The target is a putative glyoxalase/bleomycin resistance protein/dioxygenase superfamily protein from Pseudomonadota.

Target sequence: MSDIVEAVNHTSFTASGPDFERLISFFTNGLAFRLLSRGPRDADGVQKTTGVEGADIEIAFIQAPGHKIELINYLSPDDRKRHNVRPCDHGFAHLAFDVFDIDAALGVNETYEFKRVYDPIEVSGGPNKGKFCAYTRDPNGITIELIGPRKK

Starting minibinder sequence: SALEELKNFYKDFELFKKNGHADAFALVLIAVVRRLQEQYGDIKDPEVWKTLREYAEEVLKYSDSERLKEFLASI

All structures and binding effects here are predictions, and experiments might show otherwise.

## Design 1: D12A and L27V

Together, D12A and L27V are predicted to be neutral, so the starting design remains the reference. In binder helix 1, alanine gives up the hydrogen bonds from D12 to target N29 and Y112, while in helix 2, V27 settles against target A104. Binder R35 also loses its hydrogen bond to the target F33 backbone and sits near the like charge of target R34. The new packing may offset these losses.

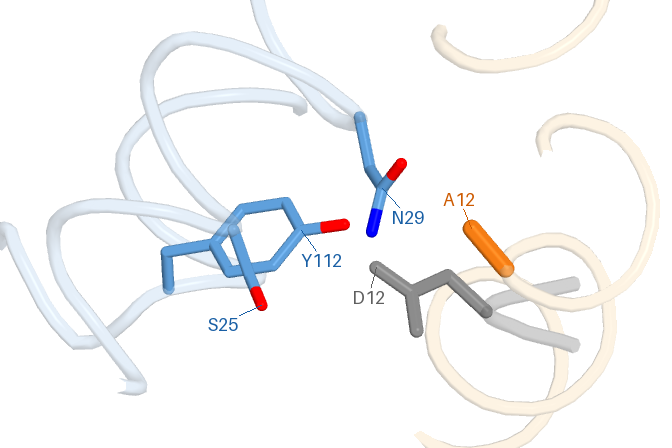
D12A near target S25, N29 and Y112, with the old side chain gray, the new one orange and target residues blue. These views use one predicted model apiece and draw its polar contacts as dashes; the description keeps to bonds found in a majority of the models.

## Design 2: D12T and R35H

With D12T and R35H, predicted affinity falls sharply. In the reference, D12 bonds to target N29 and Y112, and R35 to the target F33 backbone. The variant cannot be placed reliably on the target, so neither change can be singled out.

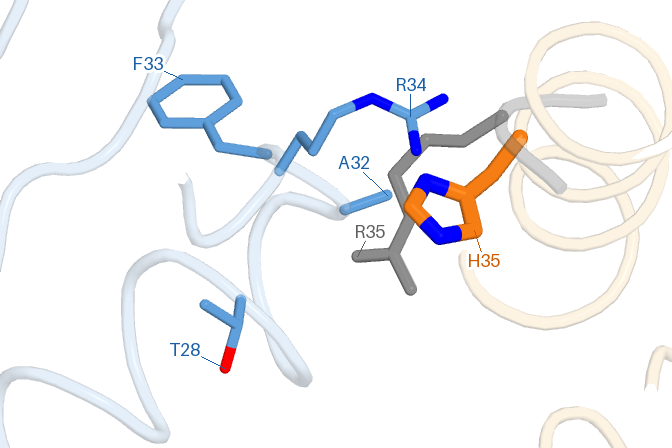
R35H with target T28, A32, F33 and R34.

## Design 3: D12M

D12M alone is strongly disfavored by the calculation. Again, no dependable binding geometry emerges. Methionine is longer than aspartate and may fit poorly against target N29 and Y112.

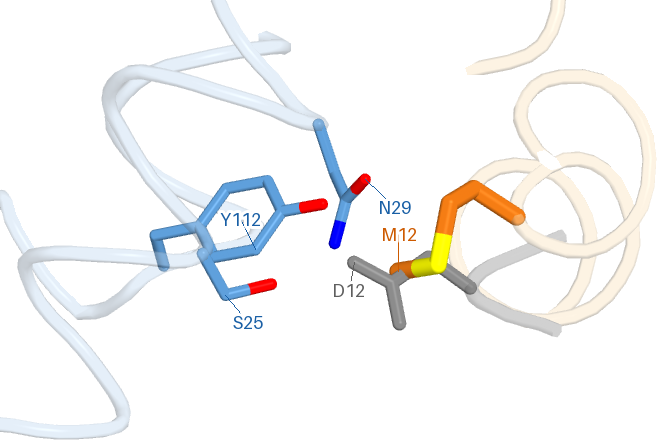
D12M beside target S25, N29 and Y112.

## Design 4: L15Y

L15Y is predicted to impair binding severely. From helix 1, leucine rests against target T111 and Y112, whereas tyrosine only grazes T111. The longer, flat side chain probably cannot occupy the space that suits a branched one.

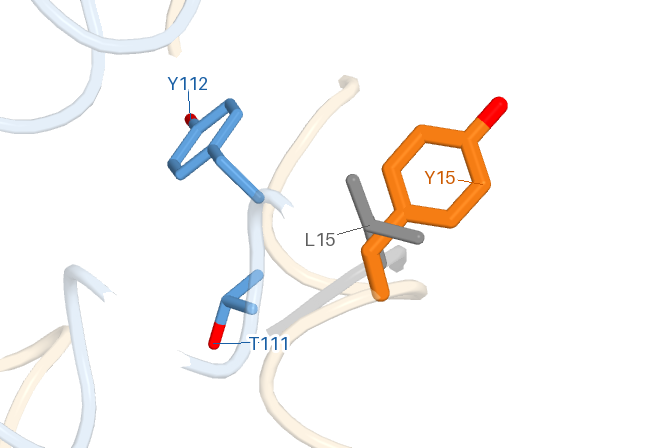
L15Y with target T111 and Y112.

## Design 5: L52V

Predicted affinity rises with L52V, and this design becomes the reference. Position 52 lies in binder helix 3, where neither residue keeps a contact with the target. The contacts do not explain the gain, though an effect on the binder's own packing is possible.

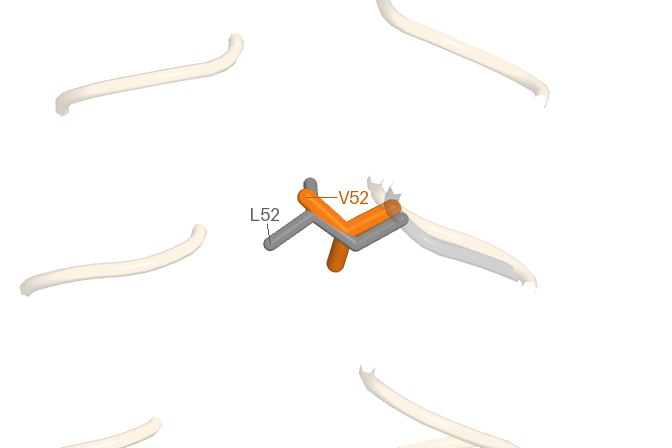
L52V, with no target residue near enough to draw.

## Design 6: A24N

A24N is predicted to be deleterious. This helix 2 position stays against target G107, and asparagine adds a hydrogen bond to the target A104 backbone, but binder H21 loses its bond to target E110. Alanine facing glycine lets helices approach closely, and a larger residue may disturb that fit.

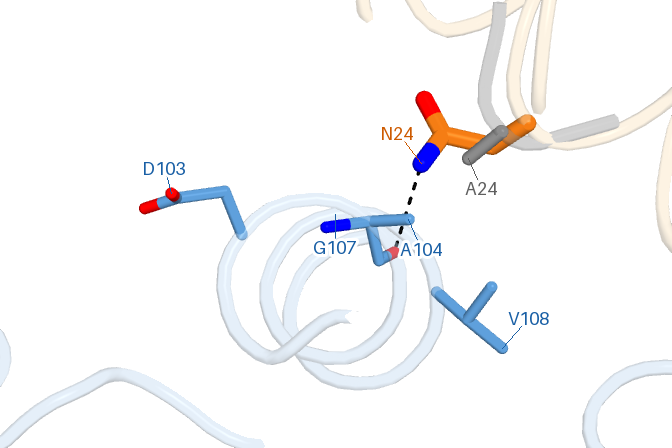
A24N among target D103, A104, G107 and V108.

## Design 7: R35L

Predicted binding is greatly reduced by R35L. In the current reference, arginine hydrogen-bonds to the backbone of target T28 and F33. Leucine touches target A32 and R34, but its side chain cannot donate such bonds, a likely source of the penalty. Binder V32 also loses contact with target A32.

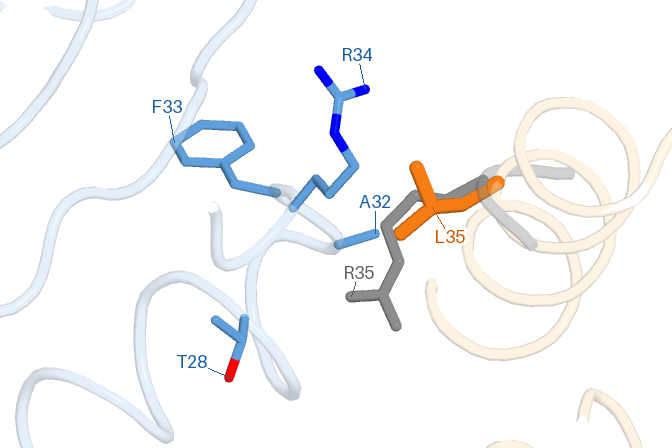
R35L near target T28, A32, F33 and R34.

## Design 8: D12S and N19H

D12S with N19H leaves predicted binding essentially unchanged, and neither is kept. Serine only brushes target N29 and Y112, while H19, in helix 1, makes firmer contact with target T111 than asparagine does. As with alanine, a small residue at position 12 seems tolerable, although the second change may be compensating.

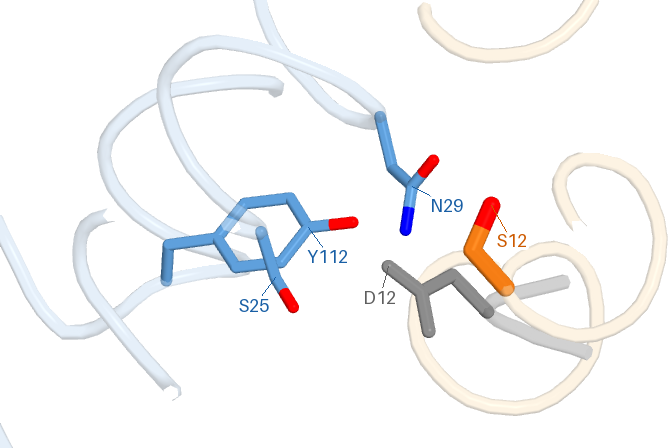
D12S with target S25, N29 and Y112.

## Design 9: I30P and V32F

The calculation favors I30P with V32F, and both helix 2 changes join L52V in the reference. Where valine touches target A32, phenylalanine reaches N29 as well. Binder R35 gains contact with target A32, while binder V28 loses target G30. Position 30 has no lasting target contact before or after, but proline could bend the helix, so the ring cannot take sole credit.

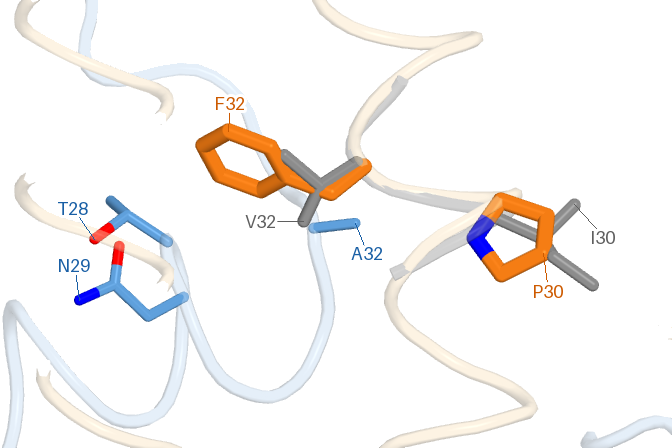
V32F and I30P, with target T28, N29 and A32.

## Design 10: F16P and H21R

Combining F16P and H21R is predicted to be highly deleterious. F16, in helix 1, lies across target V108, T111 and Y112, and proline holds none of them. H21, in helix 2, rests on target G107 and bonds to E110, whereas arginine merely skims T111. The binder shifts, and new contacts from its F13, A24 and L27 evidently fail to compensate.

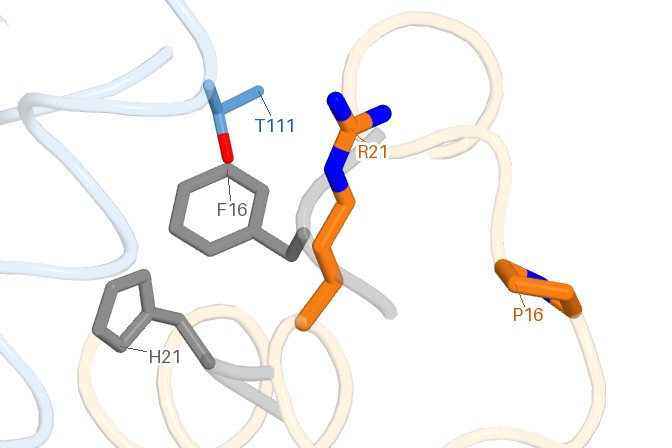
F16P and H21R near target T111, with the old binder overlaid on the new pose.

## Design 11: D12H

Predicted affinity drops steeply with D12H. Histidine keeps the hydrogen bonds to target N29 and Y112 and even adds one to S25, while binder F32 loses contact with target N29. These contacts hardly explain so large a penalty. Taken with methionine, the result suggests limited room here.

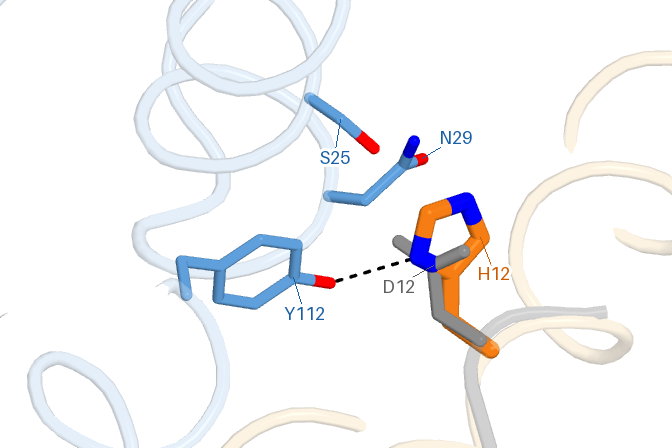
D12H beside target S25, N29 and Y112.

## Design 12: N8V and H21Y

N8V plus H21Y is predicted to be neutral, and the reference stands. Valine gives up a glancing contact between helix 1 and target N29. Tyrosine preserves histidine's contact with target G107 and its bond to E110, and also leans on E110, though binder F32 loses target A32. Another ring with a hydrogen-bond donor can apparently serve at position 21.

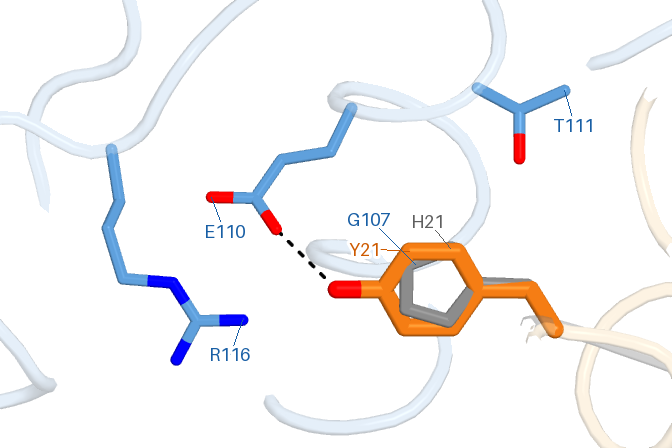
H21Y among target G107, E110, T111 and R116.

## Design 13: N19A

Predicted binding is about the same with N19A, which is not carried forward. Asparagine only lightly touches target E110 and T111. Alanine sits against T111 while binder L15 loses that contact, perhaps an even trade.

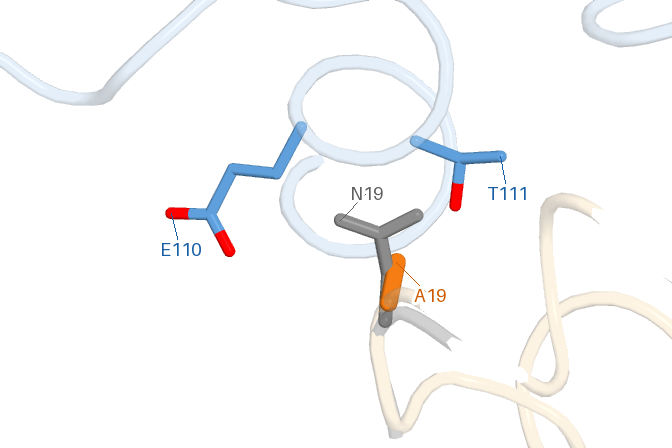
N19A with target E110 and T111.

## Design 14: N19D and H21L

N19D and H21L together are heavily disfavored by the calculation. Leucine stays on target G107 but cannot hydrogen-bond to E110, and D19 places a negative charge near that same glutamate. Binder L15 and A24 also lose target T111 and G107, respectively. The missing bond, charge repulsion or both could be responsible.

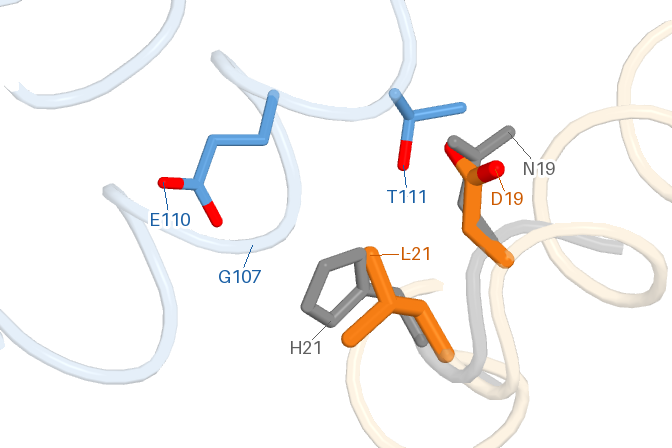
H21L and N19D near target G107, E110 and T111.

## Design 15: F32Y and R35P

F32Y with R35P is predicted to impair binding greatly. Tyrosine makes only faint contact where phenylalanine lies against target N29 and A32. Proline loses arginine's whole hold on target A32, F33 and R34 and may distort helix 2, where binder Q39 also lets go of target R34.

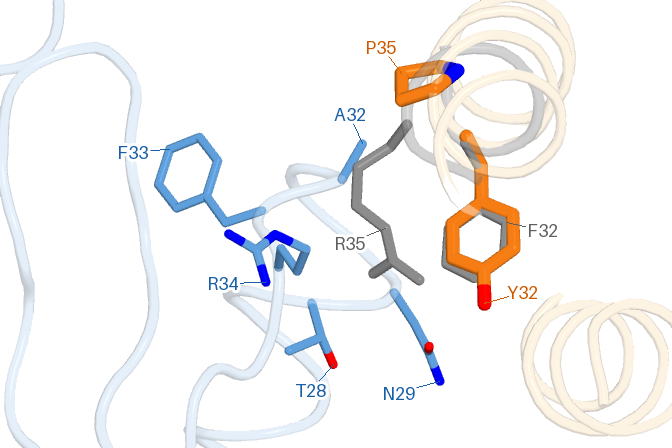
R35P and F32Y with target T28, N29, A32, F33 and R34.

## Design 16: F32N

F32N is predicted to be neutral, so the reference keeps phenylalanine. Asparagine still touches target A32 and hydrogen-bonds to the target N29 backbone, while binder R35 loses its bond to target F33. A polar contact can apparently stand in for the ring.

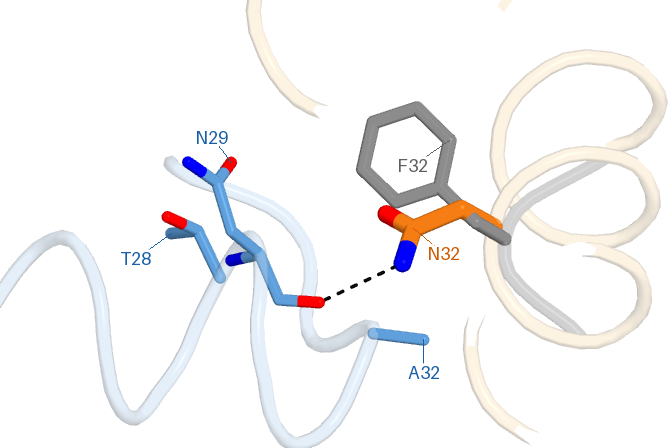
F32N beside target T28, N29 and A32.

## Design 17: L15Y and Q39E

Predicted affinity falls when L15Y is paired with Q39E. Tyrosine again loosens the contact with target T111, while glutamate, like glutamine, lies against target R34. Charge attraction might explain why the penalty is milder than for L15Y alone, but the reference has also changed since then.

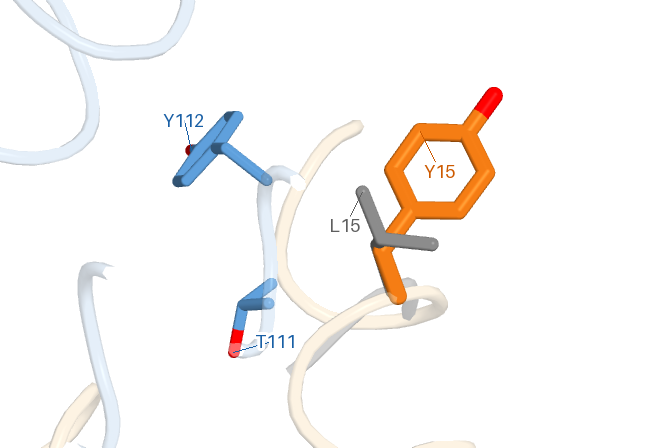
L15Y near target T111 and Y112.

## Design 18: F9M

F9M is predicted to be beneficial and enters the reference. Both side chains reach from helix 1 to target N29, but with methionine, binder V28 regains its contact with target G30. The more flexible residue may let helix 2 seat more closely.

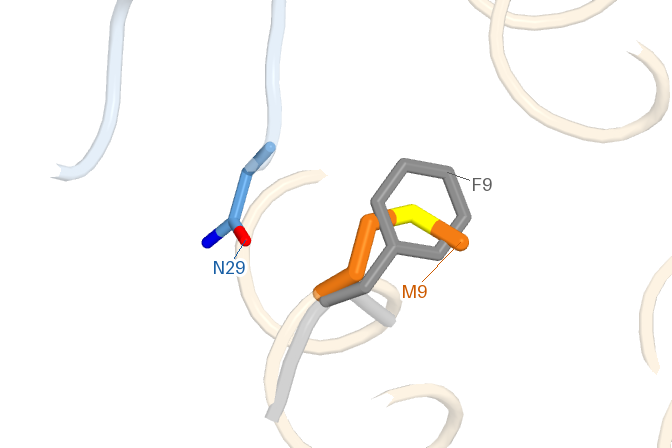
F9M beside target N29.

## Design 19: R35W and Q39Y

With R35W and Q39Y, predicted binding is much reduced. Tyrosine maintains the contact with target R34. Tryptophan keeps target A32 but loses R34 and the F33 backbone bond, and binder F32 comes away from target N29. Losing arginine is the likelier cause, given R35L, though this pair does not isolate it.

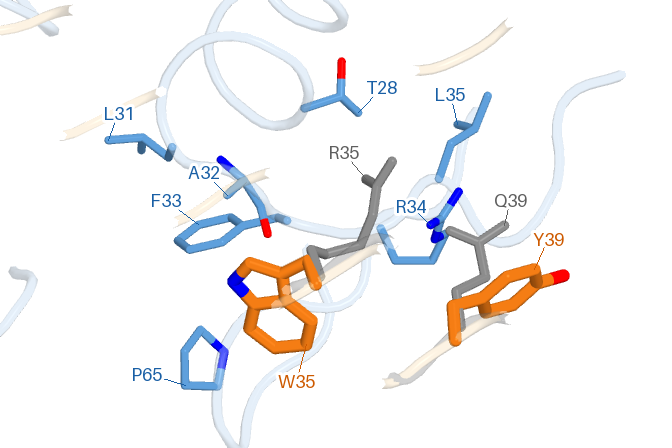
R35W and Q39Y, with target residues including A32, F33 and R34.

## What the predictions favor

The best design is design 18, which carries F9M, I30P, V32F and L52V and is predicted to bind far better than the start, with a confidently modelled interface.

Final sequence: SALEELKNMYKDFELFKKNGHADAFALVLPAFVRRLQEQYGDIKDPEVWKTVREYAEEVLKYSDSERLKEFLASI

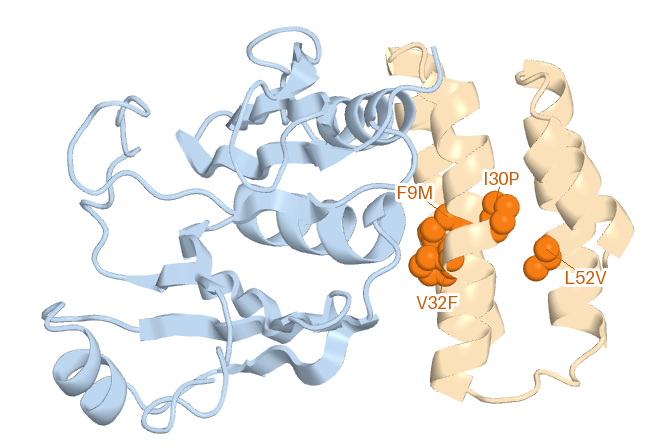
The final complex, with the target pale blue, the binder pale orange and side chains that differ from the start as orange spheres.

Against the target helix running through G107 to Y112, the predictions favor leucine at binder position 15, a small alanine at 24, and a ring at 21 that can bond to target E110, whether histidine or tyrosine. Binder F16 supplies broad hydrophobic contact here, although it is never changed alone.

Around target N29, they favor methionine over phenylalanine at binder position 9 and a compact residue at 12, where aspartate bridges target N29 and Y112. Position 32 accepts phenylalanine or asparagine. Along target A32 to R34, they favor arginine at 35, which combines packing with backbone hydrogen bonding, with binder Q39 alongside. Away from the interface, valine is preferred to leucine at 52.

The changes to avoid, by these predictions, are bulky residues at 12, tyrosine at 15, asparagine at 24 and replacement of R35. Proline at 16 and the pairing of D19 with L21 are also suspect, on the evidence of double changes. An added hydrogen bond is no assurance of better predicted binding when neighboring contacts are lost.